Biochemist: A lone tryptophan sits on a strand at the edge of this site, beside loops rich in charged residues and prolines. The protein is an antibiotic biosynthesis monooxygenase from Streptomyces, and the binder is an antibody Fv.

Target: MTGDHRVLTLMWEARAPEGRGPDLLEWTRTRATELPDGPSAPLRTELFQAPQDRVLCLTWWRPEDGPDLPELPEPPPELITRAVHRWRFESVEVLAGT

Starting antibody: VH: EVQLVESGGGLVQPGGSLRLSCAASEFTISKSYVSWVRQAPGKGLEWVSVIARKDFTLYADSVKGRFTISRDNSKNTLYLQMNSLRAEDTGVYYCARWQFRGLRYWGQGTLVTVSS VL: DIQMTQSPSSLSASVGDRVTITCQASQDIETYLNWYQQKPGKAPKLLIFDASSLETGVPSRFSASGSGTDFTFTISSLQPEDIATYYCHQYNEWPWTFGQGTRLEIK

Computed backbone of the complex, before any changes:
């Protein structure tokens, strides 16, 4: 009998000043390494970059890890042009690639 | 429901100081972007300052060096220390919480009058 | 800093009229623009976020569109309770800036 399984995904997206995207990415990478290790580690952490100096970090968590999940902090003010966009998602389905 | 209550406004002479407070309920100030926005009599809205997680603070150029935004997490209260006040600082000061791409929660404002 | 310019500065219209307010940014802000309503003596209230998304509980007669530098806010059929000053607000980059406001009155 399978119980409910709801992986949680935290979204963290920020935009750096023109030309500072690489600095923001490196800052974000460093903060991601400070997330919990071992049994408390996220299931997955993935970093993304995009045009216009944007960085996205997604972390996936077990249902039992919440509700107070570890979050990345705000970057230094000089590394972002606007408020960090944060959102929480519940995984409803994984569609396998074939 | 989220509430924000400003206090500490009043009449002050140019060059004087005031400290505004904003008591928050139903959300944690230390985990949020919370801003001061002011409005001179009969004029438009002007962003003043914002505080967020940890040491994140920013100021409008018009107040930089004179105003300090801070918080007391144990009281869930935001502050604005205003020094070297000028006549152009006169206005209603709102405390507002940023949530999901907008300033969704506002206090009712506190009036600051800088006048001889 | 990004300057936001609203037009018109004030506007008088009759109940039932279609009202249009525009906002122009001094540089490309994509869709990172909000519209606020402020009634006399009250705090501002968010009506529209991300250029076109209607905030929960806001009547459907309010709408908005635009991207880049040119944005439009519309009241399809003006009601007496819509008397207010309307502000656009960009959050694409610091510092946050508002338009100067558009005062809307009933004729």
């Amino acid at each position: 009998m399978t119980g409910d399984h709801r992986v949680l995904t935290l979204m963290w997206e920020a935009r750096a000043p023109e030309g500072r995207g690489p600095d923001l990415l490196e800052w974000t990478r460093t903060r991601a390494t400070e997330l919990p290790d071992g049994p408390s580690a996220p299931l997955r952490t993935e970093l993304f970059q995009a045009p216009q100096d944007r960085v996205l970090c997604l972390t996936w968590w077990r249902p039992e890890d919440g509700p107070d999940l570890p979050e990345l902090p705000e970057p230094p003010p000089e590394l972002i042009t606007r408020a960090v966009h944060r959102w929480r998602f519940e995984s409803v389905e994984v569609l396998a690639g074939t | 429901e989220v509430q924000l209550v400003e206090s500490g406004g009043g009449l002050v002479q140019p060059g004087g100081s005031l400290r505004l407070s904003c008591a928050a309920s139903e959300f944690t100030i230390s985990k949020s972007y919370v801003s001061w926005v002011r409005q001179a009599p009969g004029k438009g809205l002007e962003w003043v300052s914002v505080i967020a997680r940890k040491d994140f603070t920013l100021y409008a150029d018009s107040v930089k060096g004179r105003f300090t935004i801070s918080r007391d997490n144990s009281k869930n209260t935001l502050y604005l220390q205003m020094n070297s006040l000028r006549a152009e600082d006169t206005g209603v000061y709102y405390c507002a919480r940023w949530q999901f791409r907008g300033l969704r929660y506002w206090g009712q404002g506190t009036l600051v009058t800088v006048s001889s | 800093d990004i300057q936001m310019t609203q037009s018109p500065s004030s506007l008088s219209a009759s109940v039932g009229d279609r009202v249009t307010i525009t906002c122009q940014a001094s540089q490309d802000i994509e869709t990172y623009l909000n519209w606020y309503q402020q009634k006399p003596g009250k705090a501002p209230k968010l009506l529209i976020f991300d250029a076109s998304s209607l905030e929960t509980g806001v009547p459907s007669r309010f709408s908005a569109s635009g991207s880049g530098t040119d944005f439009t806010f519309t009241i399809s059929s003006l009601q007496p309770e819509d008397i207010a000053t309307y502000y656009c607000h960009q959050y694409n980059e610091w510092p946050w800036t508002f338009g100067q406001g558009t005062r809307l009155e009933i004729k």

Structural biologist: The structures are computed, and every effect on binding is a judgement from modelling the interface, not a measurement. Numbering is sequential along each chain. Residues marked heavy or light are the antibody's, and the rest are the target's. Each mutant is compared with the template, the best design so far.

Biochemist: In CDR-L1, light E30 forms a salt bridge with R54, and in CDR-L3, light E93 rests against T81. What does light E30->R + E93->T do to binding?

Structural biologist: Predicted binding weakens, so the template stays. The model cannot place this mutant reliably. An arginine facing R54 may turn attraction into repulsion, but the two mutations aren't separated.

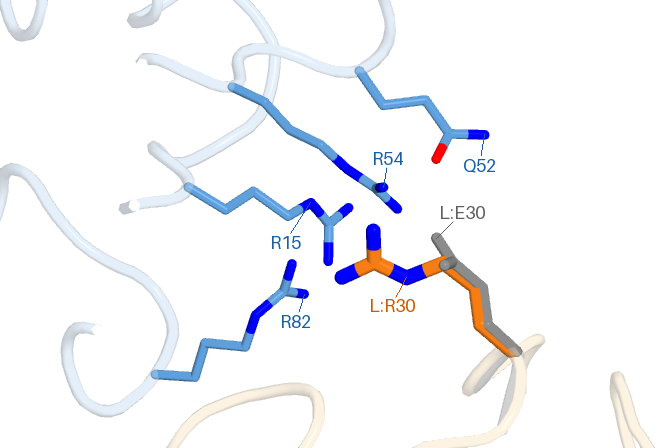
Light E30->R, overlaid on the template's pose near R15, Q52, R54 and R82, with the old side chain gray, the new one orange and target residues blue. Throughout, dashed lines are the polar contacts of just the one model drawn; the text counts only contacts that most of the models share.

Biochemist: Heavy F100 in CDR-H3 lies against W87, while light Y32 contacts and hydrogen-bonds to R82. Would you keep heavy F100->N + light Y32->F or drop it?

Structural biologist: Keep it as the new template, since predicted binding improves. Heavy N100 still meets W87, and light F32 stays against R82 without the hydrogen bond. Light W94 adds a hydrogen bond to the T81 backbone. Neither the ring at heavy 100 nor the hydroxyl at light 32 seems essential, though I can't apportion the gain.

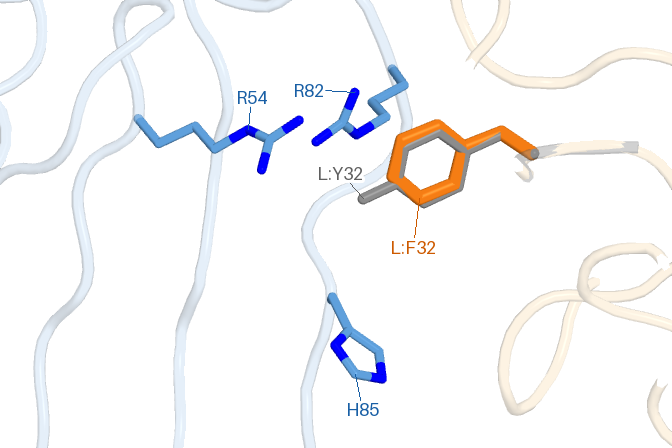
Light Y32->F with R54, R82 and H85.

Biochemist: Light T31 in CDR-L1 has no lasting contact with the target. Does light T31->S leave binding intact?

Structural biologist: Yes, it is predicted to be essentially untouched, and the template stands. Serine makes no stable contact either, so the missing methyl probably matters little.

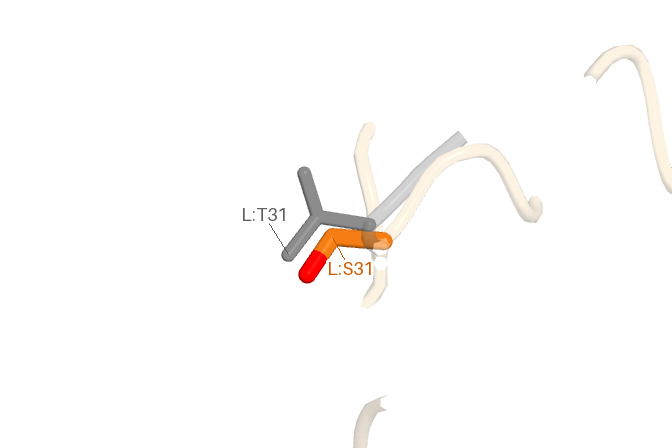
Light T31->S, with no target residue close enough to draw.

Biochemist: Heavy D55 in CDR-H2 also lacks a stable contact. What is your verdict on heavy D55->R?

Structural biologist: Neutral. Computed binding is about level, so it isn't adopted. The arginine finds no partner, which may explain why reversing the charge is tolerated. Light W94 loses its extra bond to T81 at no evident cost.

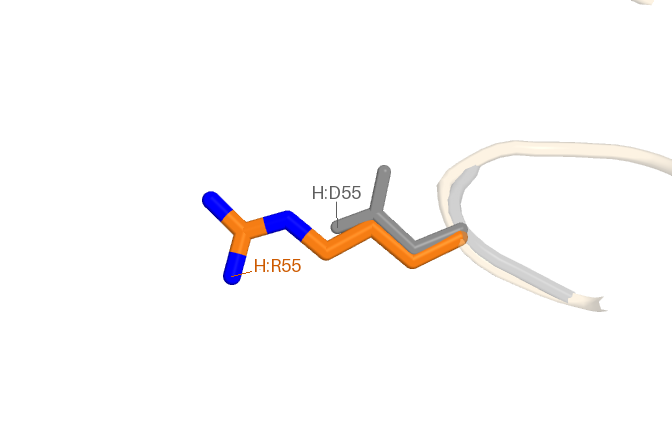
Heavy D55->R, with no target residue within drawing range.

Biochemist: Heavy K31 in CDR-H1 pairs with D68, and heavy A52 in CDR-H2 sits against E74. How does heavy K31->R + A52->L affect binding?

Structural biologist: Predicted binding falls sharply, and we leave both behind. No dependable complex emerges. Arginine preserves the charge, so I suspect leucine crowds E74, but this pair alone can't establish that.

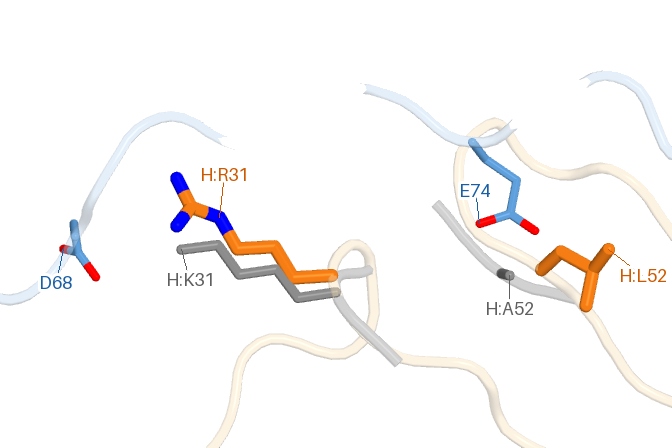
Heavy K31->R + A52->L with D68 and E74.

Biochemist: In CDR-L3, light Y91 only grazes R82, and light E93 still rests on T81. Keep or drop light Y91->T + E93->Y?

Structural biologist: Keep it. Modelled binding improves, making this the template. Light T91 remains marginal, while light Y93 lies against both R15 and T81. Light E30 gains salt bridges to R15 and R82, and the light N92 backbone bonds to R15 instead of T81. Light W94 loses its extra T81 bond. The ring may give the arginine a broad surface to lie on, though either mutation could be responsible.

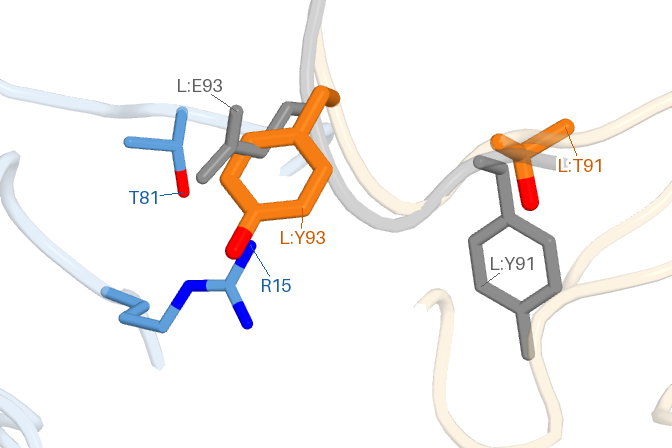
Light Y91->T + E93->Y with R15 and T81.

Biochemist: Heavy R53 forms a salt bridge with E71, bonds to E74 through its backbone, and touches P73 and R86. Light W94 covers T81, R82 and A83, with a backbone-to-backbone bond to T81. Does binding survive heavy R53->H + light W94->Y?

Structural biologist: It is predicted to be badly impaired, so the template holds. Heavy H53 touches only R86, and light Y94 keeps the backbone bond but loses A83. Heavy Y33 gains a bond to R86, but heavy A52 leaves E74 and light Y93 leaves R15. Both the lost salt bridge and the smaller ring could contribute.

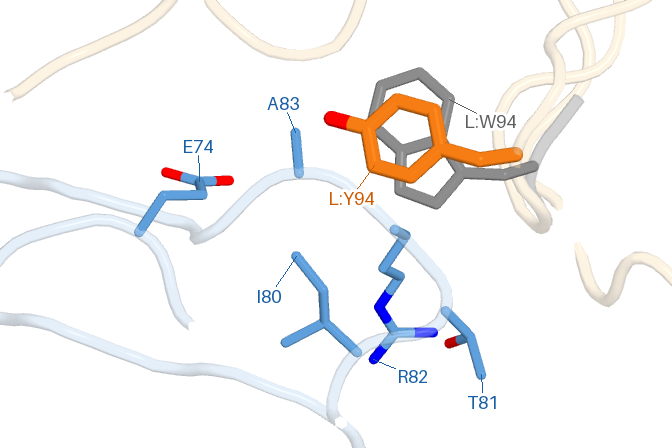
Light W94->Y with E74, I80, T81, R82 and A83.

Biochemist: Light T91 hardly reaches R82. How do you judge light T91->D?

Structural biologist: Favourable. Predicted binding goes up, and this becomes the template. The aspartate hardly reaches R82 either. Heavy W98 and N100 now contact H85, and heavy N100 bonds to the R86 backbone, while heavy R101 loses a bond to H85 and light E30 its bridge to R82. Negative charge may suit this basic patch, or CDR-H3 may settle differently. Direct contacts at light 91 don't explain the gain.

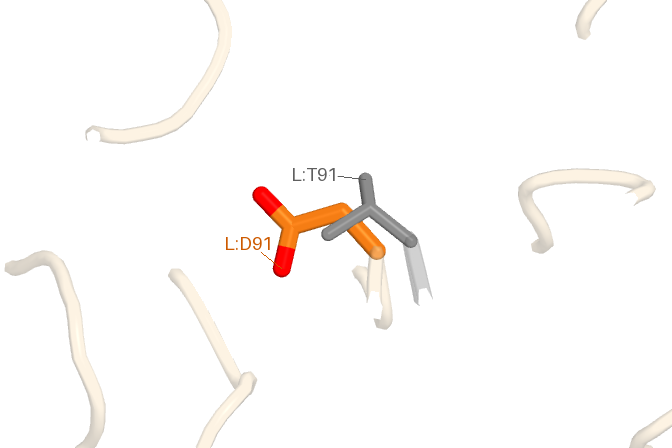
Light T91->D, with no target residue near enough to show.

Biochemist: Heavy T57 in CDR-H2 brushes P77, and light F32 lies against R82 and H85. What is the impact of heavy T57->I + light F32->M?

Structural biologist: Predicted binding is about the same, so neither is carried forward. Heavy I57 still only brushes P77, light M32 keeps both contacts, and light E30 regains its bridge to R82. A flexible hydrophobic chain can apparently stand in for the ring.

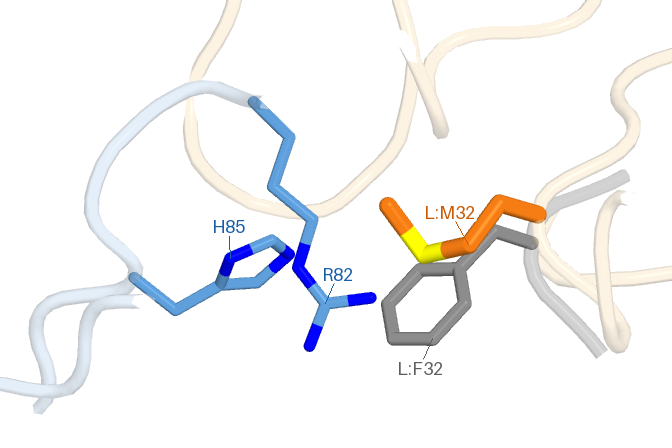
Light F32->M with R82 and H85.

Biochemist: Heavy A52 presents its methyl to E74. Would you keep heavy A52->I?

Structural biologist: Drop it, as predicted binding suffers greatly. The model finds no convincing pose. This mutation comes alone, and with the earlier leucine it suggests there is little room for a bulky side chain beside E74.

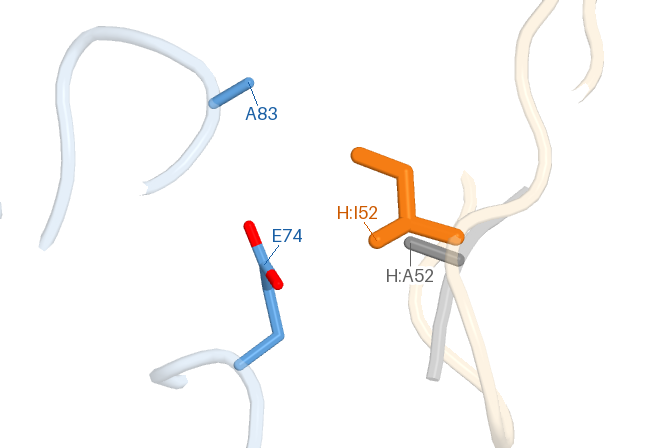
Heavy A52->I with E74 and A83.

Biochemist: Light N92 hydrogen-bonds to R15 and R82, and light F32 contacts R82 and H85. Does light F32->T + N92->Y leave binding intact?

Structural biologist: No, the predicted loss is large, and the template stays. The pose is too uncertain to read contacts from. Threonine may be too short and tyrosine too bulky to replace the amide between two arginines, but their effects are confounded.

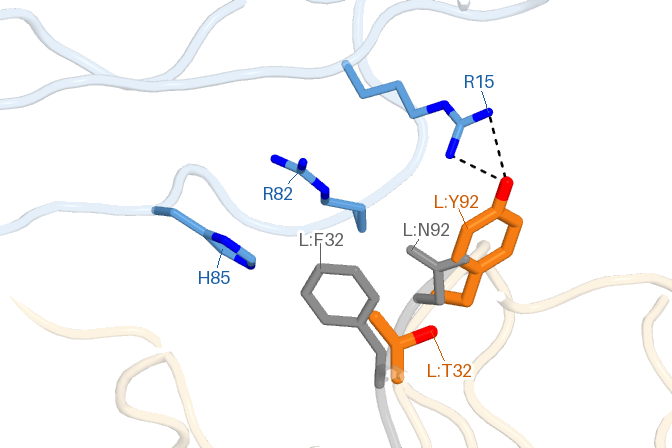
Light F32->T + N92->Y with R15, R82 and H85.

Biochemist: Heavy Y33 in CDR-H1 lies against E74 and A83, and hydrogen-bonds to E74 and the V84 backbone. Your verdict on heavy Y33->L?

Structural biologist: Unfavourable. Computed binding goes down, so tyrosine stays. Leucine only skims A83 and has no hydroxyl to offer. Heavy R53 also loses R86, and light F32 and N92 lose contacts with R82. The tyrosine probably steadies the interface by linking two stretches of the target's loops.

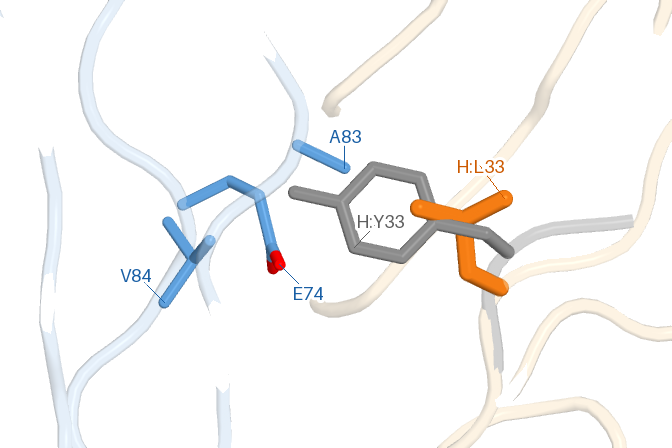
Heavy Y33->L with E74, A83 and V84.

Biochemist: Light Y93 rests on R15, and light F32 on R82 and H85. What happens with light F32->T + Y93->D?

Structural biologist: Predicted binding decreases, and the template is unchanged. Light T32 scarcely reaches R82 and loses H85. Light D93 forms a salt bridge with R15, but light E30 loses its own, so the arginine just changes partners. Lost packing at either position could explain the decline. The steeper fall when light F32->T came with N92->Y hints that the asparagine matters.

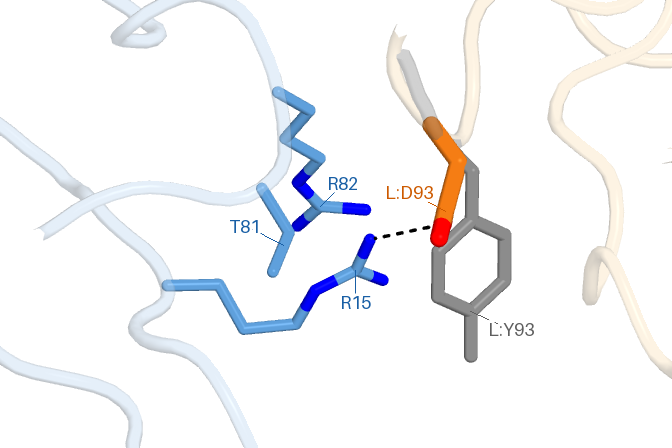
Light Y93->D with R15, T81 and R82.

Biochemist: Light W94 spans T81 to A83 and bonds to the T81 backbone. Keep or drop light W94->I?

Structural biologist: Drop it. Modelled binding suffers severely, and no trustworthy pose remains. Together with the tyrosine mutant, this suggests the loop needs the broad indole surface, and that hydrophobicity alone is insufficient.

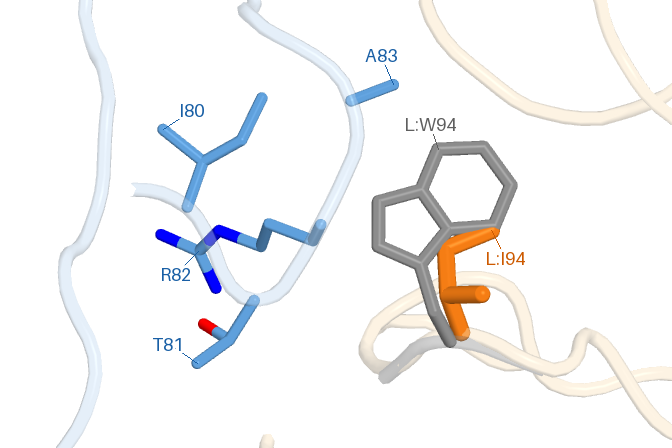
Light W94->I, overlaid on the template's pose near I80, T81, R82 and A83.

Biochemist: Heavy Y33 links E74 with A83 and V84, and light F32 meets R82 and H85. Does heavy Y33->L + light F32->W preserve binding?

Structural biologist: No, it is predicted to impair binding greatly, so we retain the template. Heavy L33 again only skims A83, and light W32 keeps R82 but loses H85. Heavy W98 loses H85, heavy R101 loses W87, and light E30 switches from R15 to R54. The fall exceeds that for heavy Y33->L alone, so tryptophan seems to add harm, perhaps through its bulk.

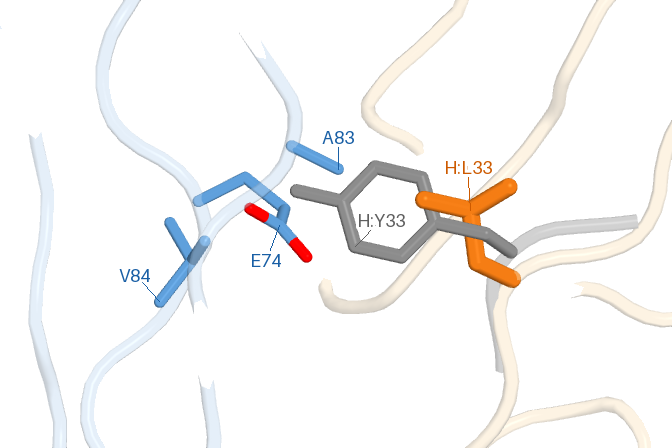
Heavy Y33->L with E74, A83 and V84.

Biochemist: Which design comes out best overall?

Structural biologist: The one carrying heavy F100->N + light Y32->F + light Y91->D + light E93->Y. Its interface is modelled with confidence, and it is predicted to bind far better than the starting antibody.

Final antibody: VH: EVQLVESGGGLVQPGGSLRLSCAASEFTISKSYVSWVRQAPGKGLEWVSVIARKDFTLYADSVKGRFTISRDNSKNTLYLQMNSLRAEDTGVYYCARWQNRGLRYWGQGTLVTVSS VL: DIQMTQSPSSLSASVGDRVTITCQASQDIETFLNWYQQKPGKAPKLLIFDASSLETGVPSRFSASGSGTDFTFTISSLQPEDIATYYCHQDNYWPWTFGQGTRLEIK

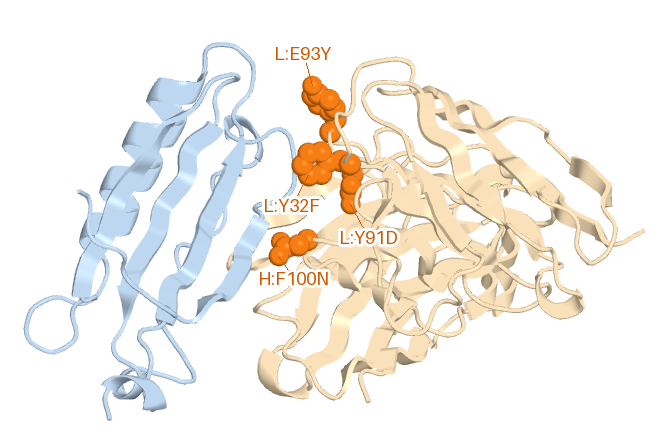
The whole final complex, with the target pale blue, the antibody pale orange and side chains that differ from the start as orange spheres.

Biochemist: So what does this target want from a binder?

Structural biologist: The predictions favor tryptophan at light 94 over T81 to A83, tyrosine at heavy 33 between E74 and V84, and a small residue at heavy 52. Aspartate is favored at light 91, despite little direct contact.

The remaining preferences are less certain, because they rest on paired mutations or modelled contacts. Around R15 and R82, they are an acid at light 30, an amide at light 92, an aromatic at light 93, and phenylalanine or methionine at light 32. Positive charges at heavy 31 and 53 meet D68 and E71. Heavy F56 and L58 cover P77, while heavy W98, N100 and R101 line the strand from H85 to W87.

The predictions argue against bulk at heavy 52 and smaller side chains at heavy 33 or light 94. More tentatively, avoid threonine or tryptophan at light 32, tyrosine at light 92, and reversing the charge at light 30.